# Mutating a nanobody against a YceI family protein

The starting design is a 122-residue nanobody (VHH) that rests its CDR2 against strands of a YceI family protein from a Xanthomonadales bacterium. All structures and binding effects described here are computed, not measured.

Target: MGNRHWQILAGSVLALALTGTATAADHRVSEEDSTLAFSGKVDGEAFDGQFHRFYGQIRFDADDLAKTHFAIDIETGSVDTDSSERDEALATPEWFNSALFPAARFEAEGARVDGDGYRSDGQLTIRGRPRPVSLHYALSEDGSRLRGSARLNRIDWGLGGDDWADDEMVAHAVEVRVDVQLR

Starting nanobody: QVQLVESGGGVVQAGGSLRLSCAASGSIFTITNAAWYRQAPGNVRRLVAAISVEGGITNYEDSVRGRFTISRDNAENTVSLQMNSLKPEDTAIYYCNVHYEDEDTGDYEESWGQGTQVTVSS

Here is the predicted structure of the unmutated complex.
């Protein structure tokens, strides 16, 4: 025998029941079971990189997209492009300047529907310089993973200094890909 | 424009400790990075320690690692440097440095303190 008040509450609250733990949806994220990767180009050839250390929190609120938020810290010295020479260069003052700026940070408030997924507009701080960045993302069907991408122009943060300011050797475009476990 | 005031410098014997403090004030602003530098007589100013916004991610010059601790208090807009096991070679003028966003204009700015003398006697 179905509980009639339960069925009425479930039927009337189906949209609410879909988010029965919405306020408990603040997720801690880190590099554990997750990736923060990027691609750049040097002399017309693509290379891939990742950051081995990042952490923070993500709240995704399907019932109120305005309450969605991101706060992620990225250790710039954890960069790994599978080339020790490139990784050393990326730590120098012309690039991340990791001695002075040991972290980059992404912050965003709110989300909007964007095609089959979402967009959150935020600020990415690199070298102490906050610049607007849009993250485009989707959640896995069970809501346990967030997969997203962003397209950056490295010059917005002065990455490469004067010596690499043009795009003749090192492209301006950087593609970012994230695949994070929402805990 | 953000103004920085350092304090806590002075004379101390080798093996002693000092705590430097840097207070930031001005119009509405958000610090995006903070650091301490030092300049010994006849030398260039060099980075001692840096600390990230909000995350507590830090970096230290090799010669001070394990002896110095940088910290910040976002509510008080202060940056501190705890200096332990001081050595004569730590003698220098210490400068606070911050990068910040001016909340009224959105401009990115950098500010330096006037410096505070630390003298370590043997």
């Amino acid at each position: 025998m179905g509980n009639r008040h339960w069925q009425i509450l479930a039927g009337s609250v189906l949209a609410l029941a879909l988010t029965g733990t919405a306020t408990a949806a603040d997720h801690r994220v880190s590099e554990e079971d997750s990736t923060l990767a990027f691609s750049g180009k040097v002399d017309g050839e693509a290379f891939d990189g990742q950051f081995h250390r990042f952490y923070g929190q993500i709240r995704f609120d399907a019932d109120d997209l305005a309450k969605t938020h991101f706060a992620i810290d990225i250790e710039t010295g954890s960069v790994d492009t599978d080339s020790s020479e490139r990784d050393e260069a990326l730590a120098t003052p012309e690039w991340f300047n990791s001695a002075l700026f040991p972290a980059a940070r992404f912050e965003a408030e709110g989300a909007r529907v964007d095609g089959d997924g979402y967009r959150s507009d935020g600020q990415l701080t690199i070298r102490g310089r906050p610049r607007p960045v849009s993250l485009h993302y989707a959640l896995s069907e069970d809501g346990s993973r967030l997969r997203g991408s962003a397209r950056l122009n490295r010059i917005d943060w002065g990455l490469g200094g004067d010596d690499w300011a043009d795009d003749e050797m090192v492209a301006h475009a950087v593609e970012v890909r994230v695949d994070v476990q929402l805990r | 424009q953000v103004q920085l005031v350092e304090s806590g410098g002075g004379v101390v014997q080798a093996g002693g400790s000092l705590r430097l403090s840097c207070a930031a004030s001005g119009s509405i602003f958000t610090i995006t990075n903070a650091a301490w530098y030092r300049q010994a007589p006849g030398n260039v100013r060099r980075l001692v320690a840096a600390i990230s916004v909000e995350g507590g991610i830090t970096n230290y010059e090799d010669s001070v690692r394990g002896r110095f601790t940088i910290s910040r208090d976002n509510a008080e807009n202060t940056v501190s440097l705890q200096m332990n096991s001081l050595k004569p070679e730590d003698t220098a003028i210490y400068y606070c440095n911050v990068h910040y966003e001016d909340e009224d204009t959105g401009d990115y700015e950098e500010s330096w303190g006037q410096g505070t003398q630390v003298t370590v006697s043997s």

Numbering is sequential along each chain and follows no antibody scheme.

In CDR2, Ile57 lies across the target's Tyr55, Glu75, Pro102 and Ala103, while Ser52 meets Ala103 and Glu54 meets Arg105. The target loop from Ala99 to Pro102 is held by the nanobody's Asn33, Leu47, Ala50, Asn59 and His99. Further along, Thr32 in CDR1 hydrogen-bonds to the backbone of target Gly128, and Tyr108 in CDR3 rests on target Arg129 and Pro130.

Each mutant is built on and compared with the template, the best design so far.

## T58W

T58W makes predicted binding much weaker. Thr58 in CDR2 only grazes target Pro102, and with tryptophan there the nanobody has no reliable pose. The indole may be too bulky beside the target loop, though no contacts are available to confirm this.

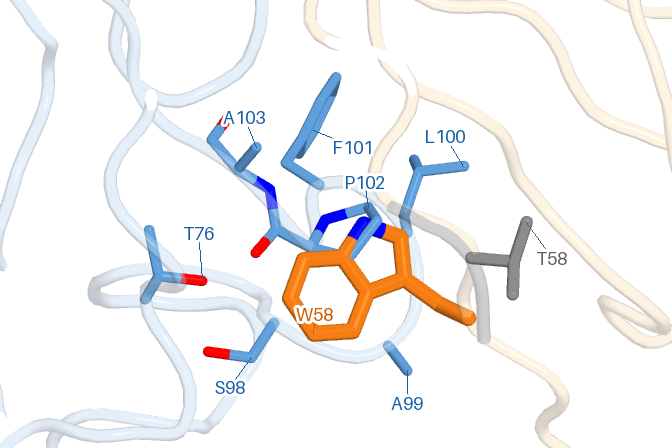
T58W laid onto the template's pose near target Ala99 to Ala103, with the old side chain gray, the new one orange and target residues blue. These views use one predicted model apiece and draw its polar contacts as dashes; the text counts only contacts that most of the models share.

## I57F

Predicted binding is weaker with I57F. Phenylalanine keeps the isoleucine's contacts with target Glu75, Pro102 and Ala103, but trades Tyr55 for Asp73. A flat ring probably fits this patch less well than a branched aliphatic chain.

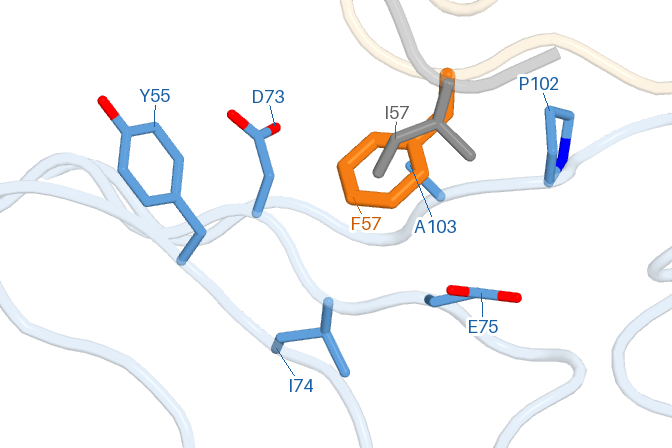
I57F among target Tyr55, Asp73, Glu75, Pro102 and Ala103.

## N33V

N33V also weakens predicted binding. Asn33 in CDR1 rests on target Phe101, and valine reaches Leu100 as well, but the pose shifts. Although His99 gains target Leu100, Thr32 loses its hydrogen bond, and Leu47 and Ala50 slip off target Ala99 and Leu100 respectively. The new hydrophobic contact apparently does not repay those losses.

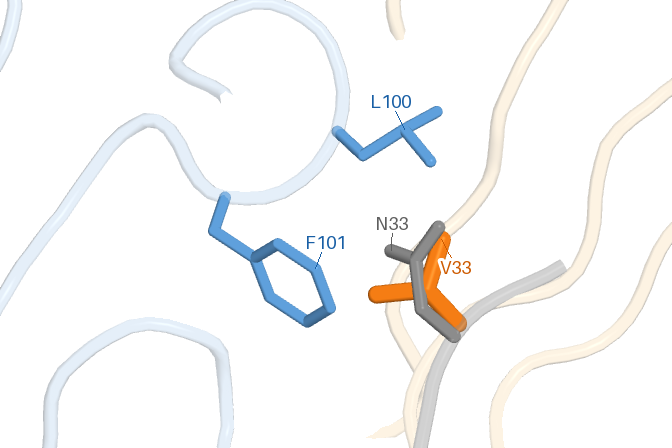
N33V beside target Leu100 and Phe101, with the template laid onto the new pose.

## I57A

With I57A, predicted binding is far weaker. No dependable pose remains once the side chain spanning target Tyr55, Glu75, Pro102 and Ala103 is cut to a methyl. Taken with the phenylalanine result, this suggests that the site needs both the bulk and the shape of isoleucine.

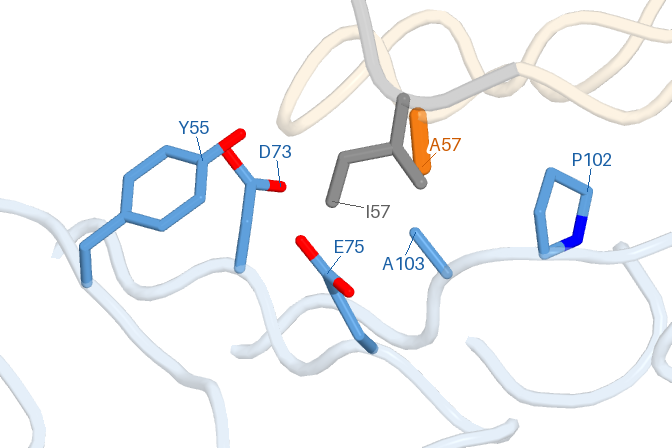
I57A laid onto the template's pose, with target Tyr55, Glu75, Pro102 and Ala103.

## A50T

A50T gives much weaker predicted binding. Ala50, at the start of CDR2, sits against target Leu100, and the threonine mutant cannot be placed with confidence. There may be too little room for a branched, partly polar side chain.

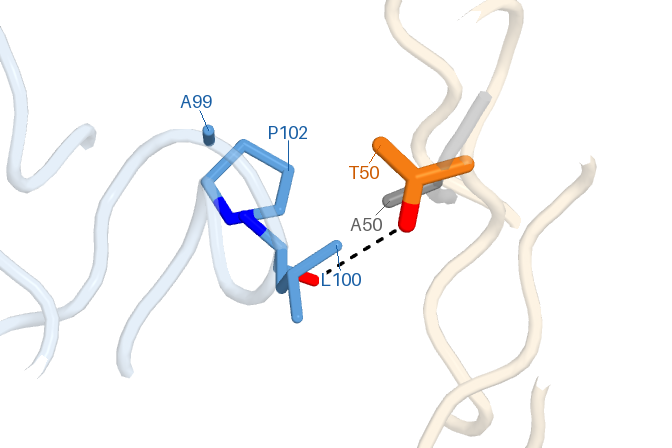
A50T beside target Ala99, Leu100 and Pro102.

## S52I

Predicted binding weakens sharply with S52I. Ser52 lies against target Ala103, and isoleucine leaves the pose unresolved. Crowding against the target strand is a plausible cause.

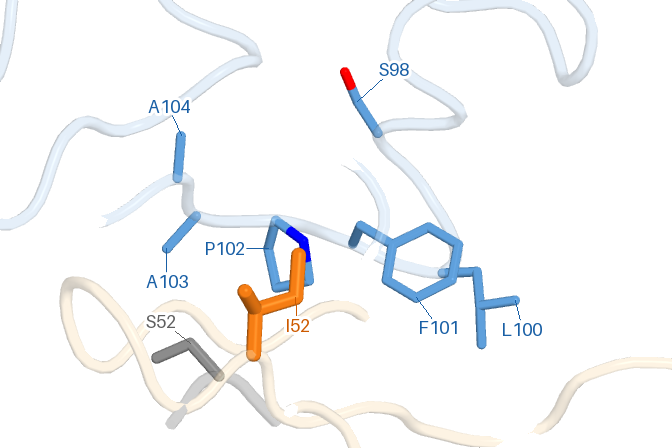
S52I laid onto the template's pose near target Phe101, Pro102 and Ala103.

## E54R

E54R makes predicted binding much stronger. Glu54 lies against target Arg105. Arginine keeps that contact despite the like charge and forms a salt bridge with target Glu107, two positions along the same strand. Ser52 loses touch with target Ala103, but the new ion pair seems to outweigh both drawbacks. This mutant becomes the template.

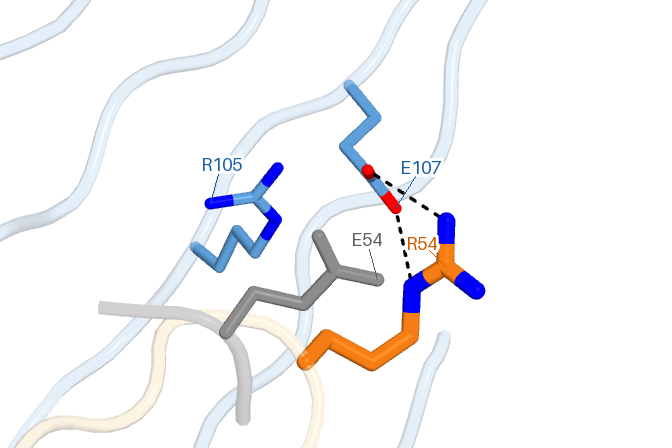
E54R with target Arg105 and Glu107.

## N33R/H99D

The double mutant N33R/H99D has weaker predicted binding. Asn33 and His99, the latter in CDR3, both rest on target Phe101 in the template, whereas the mutant docks differently. Arg33 forms a salt bridge with target Glu109 and a hydrogen bond to the Ala66 backbone. Asp99 pairs with target Arg59 but comes close to the like charge of Asp26. Salt bridges in another pose seem a poor substitute for the original fit, and the two mutations' effects cannot be separated.

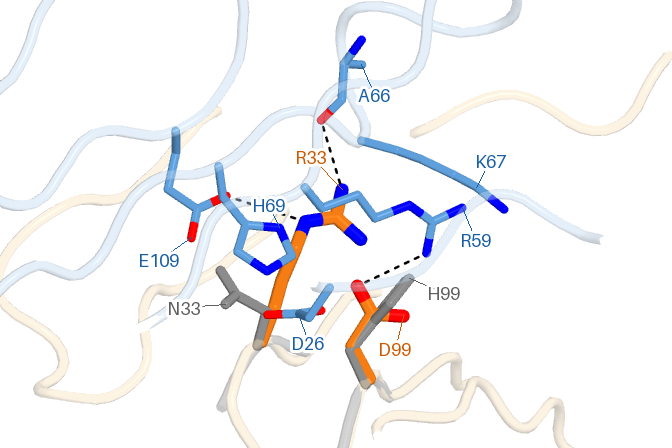
N33R/H99D with target Asp26, Arg59, Ala66, His69 and Glu109, the template laid onto the new pose.

## Y108F

Y108F leaves predicted binding essentially unchanged. In the current template, Tyr108 hydrogen-bonds to the backbone of target Arg127 and Gly128 and lies along Gly128, Arg129 and Pro130. Phenylalanine keeps only the Arg129 contact, so the others appear to be worth little. The template keeps its tyrosine.

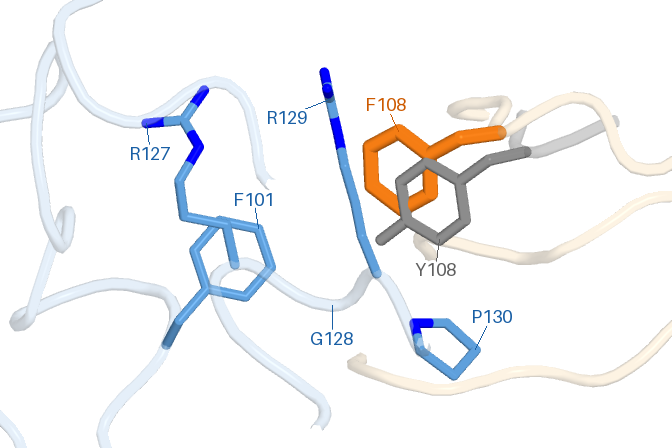
Y108F beside target Arg127 to Pro130.

## G55Y

G55Y weakens predicted binding. Gly55 in CDR2 hardly reaches target Asp73 and Arg105, whereas tyrosine hydrogen-bonds to Asp73 and touches Ala103. However, Thr32 comes away from target Gly128, and Leu47 from Leu100. Accommodating the ring may unsettle the rest of the interface.

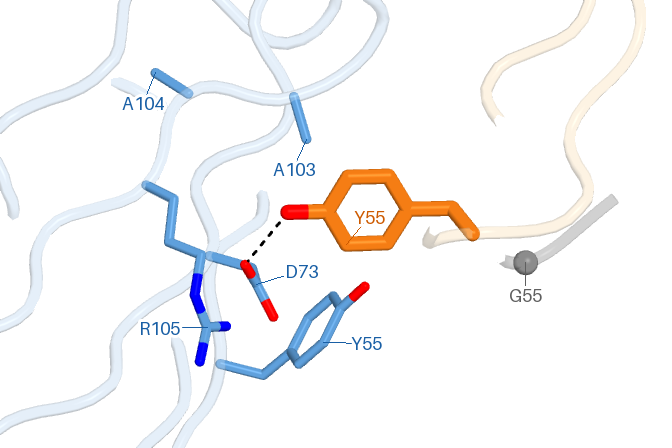
G55Y near target Asp73, Ala103 and Arg105, with the template laid onto the new pose.

## G55S

Predicted binding is stronger with G55S. Serine also hydrogen-bonds to target Asp73, which glycine only brushes, and the sole loss is Tyr108's contact with target Gly128. A short hydroxyl side chain seems to reach the carboxylate with little disturbance. Ser55 joins Arg54 in the template.

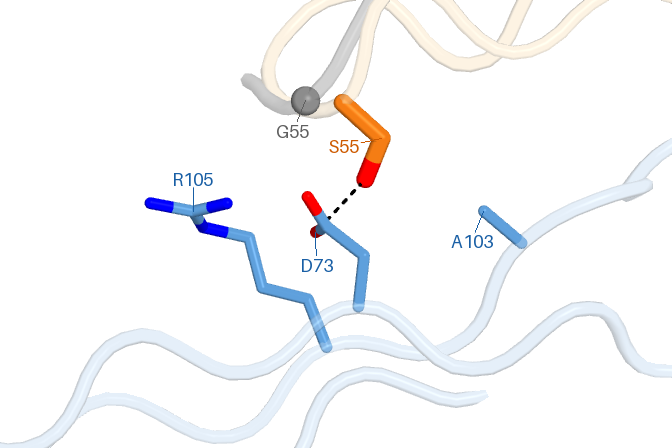
G55S with target Asp73, Ala103 and Arg105.

## E101L/Y108A

E101L/Y108A, both in CDR3, strengthens predicted binding. Glu101 has no stable target contact, while Leu101 settles on target Pro130, a natural partner for a nonpolar side chain. Ala108 gives up the tyrosine's hold on target Arg129 and Pro130 and only skims the surface. Elsewhere, Arg54 packs against target Arg105 and His99 gains Leu100. Leucine in effect takes over the proline from tyrosine, but neither mutation can be credited alone. Both enter the template.

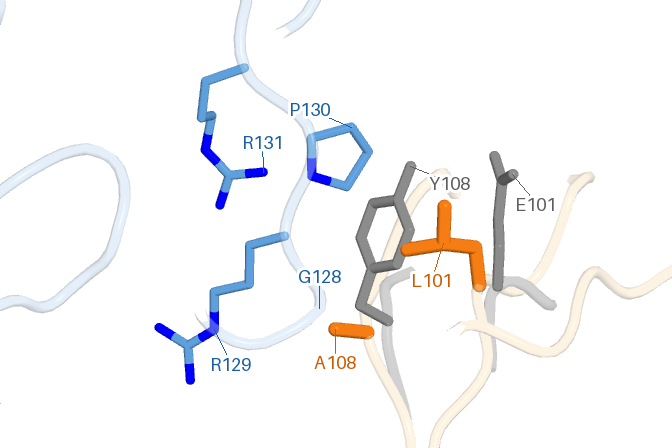
E101L/Y108A beside target Gly128 to Arg131.

## L101I

L101I makes no appreciable difference to predicted binding. Isoleucine covers target Pro130 as leucine does, although Ile57 loses its contact with target Glu75. The proline appears to accept either branching pattern, and Leu101 stays.

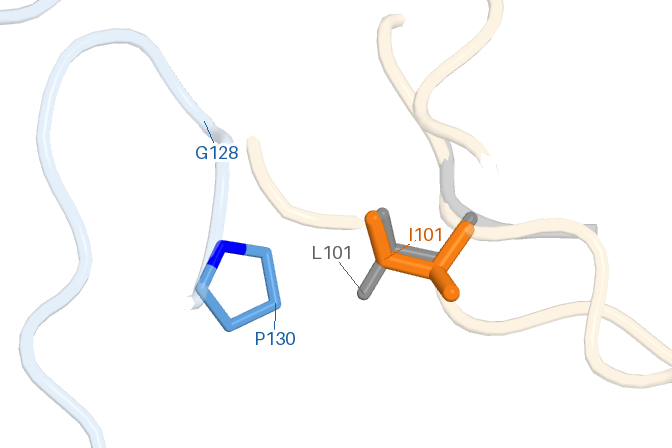
L101I near target Gly128 and Pro130.

## T32A/S52D

T32A/S52D results in weaker predicted binding. Thr32 by now only brushes target Gly128, as does alanine. Ser52 touches target Pro102 and Ala103 and hydrogen-bonds to the Ala103 backbone. Aspartate loses that bond and puts a negative charge near target Asp73.

Asn33 gains a hydrogen bond to the target's Leu100 backbone, but Ser55 loses its bond to Asp73, Ile57 leaves Asp73, and His99 leaves Leu100. Repulsion from Asp52 is the likelier cause, though the pair does not isolate it.

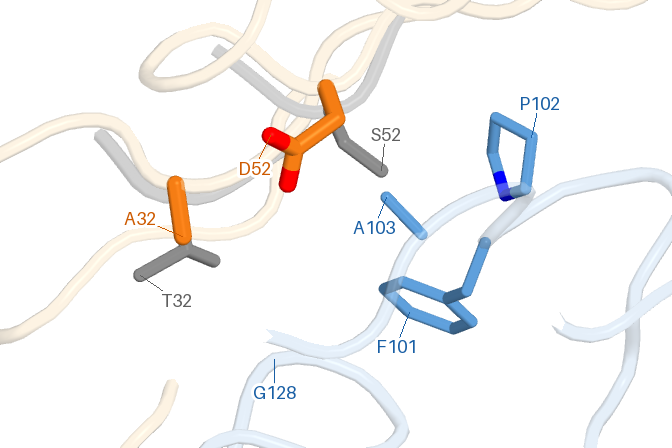
T32A/S52D with target Phe101, Pro102, Ala103 and Gly128.

## S55N

With S55N, predicted binding is much weaker. The pose that lets Ser55 hydrogen-bond to target Asp73 gives way to no reliable alternative. Asparagine can donate hydrogen bonds too, and the larger tyrosine still docks, so neither polarity nor size alone explains this. Serine's particular geometry may matter.

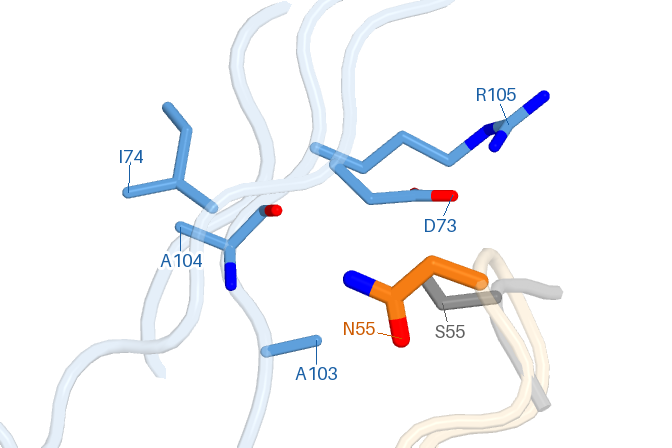
S55N laid onto the template's pose near target Asp73, Ala103 and Arg105.

## R54E

The reversion R54E weakens predicted binding. Glutamate forms a salt bridge with target Arg105 but sits near the like charge of Glu107, the mirror image of arginine's arrangement. Each residue thus meets both attraction and repulsion, and both directions of the swap suggest that pairing with Glu107 is the better bargain. Arg54 stays.

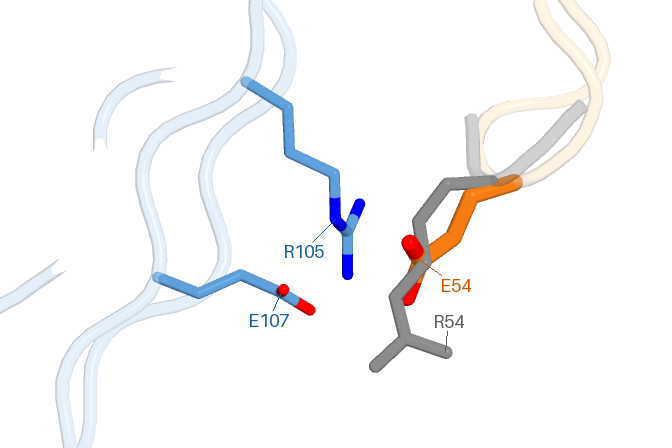
R54E with target Arg105 and Glu107.

## The resulting design

The best design is E54R/G55S/E101L/Y108A. Its predicted binding is much stronger than that of the starting nanobody, and its interface is modelled with confidence.

Final nanobody: QVQLVESGGGVVQAGGSLRLSCAASGSIFTITNAAWYRQAPGNVRRLVAAISVRSGITNYEDSVRGRFTISRDNAENTVSLQMNSLKPEDTAIYYCNVHYLDEDTGDAEESWGQGTQVTVSS

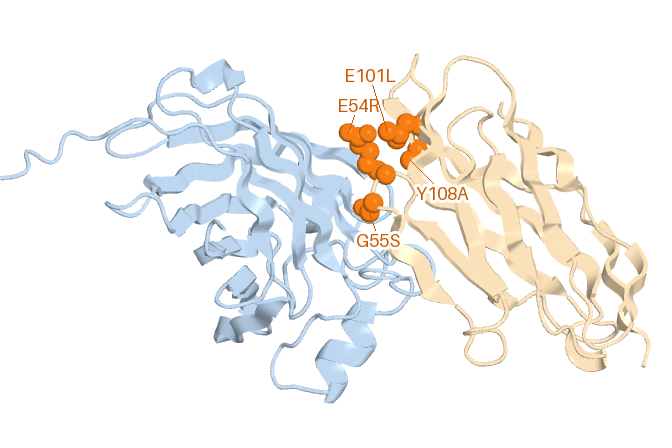
The whole final complex, with the target pale blue, the nanobody pale orange and the side chains that differ from the start as orange spheres.

## What this target wants

The predictions favor a closely fitted CDR2. Position 57 needs a branched aliphatic side chain, here isoleucine, across target Tyr55, Asp73, Glu75, Pro102 and Ala103. Arginine at 54 pairs with target Glu107, serine at 55 hydrogen-bonds to Asp73, and serine at 52 bonds to the Ala103 backbone.

The target's Ala99 to Pro102 loop is best left with its existing partners: the small Ala50 and nonpolar Leu47 against Leu100, Asn33 and His99 against Phe101, and Asn59 bonded to the Ala99 backbone. In CDR3, leucine or isoleucine at 101 suits target Pro130, at least with alanine at 108.

The predictions disfavor the bulkier residues tried at 50, 52 and 58, alanine or phenylalanine at 57, tyrosine or asparagine at 55, and valine at 33. Negative charge near target Glu107 is best avoided, and probably near Asp73 too. Above all, a new hydrogen bond or hydrophobic contact tends to help only when the rest of the interface stays seated.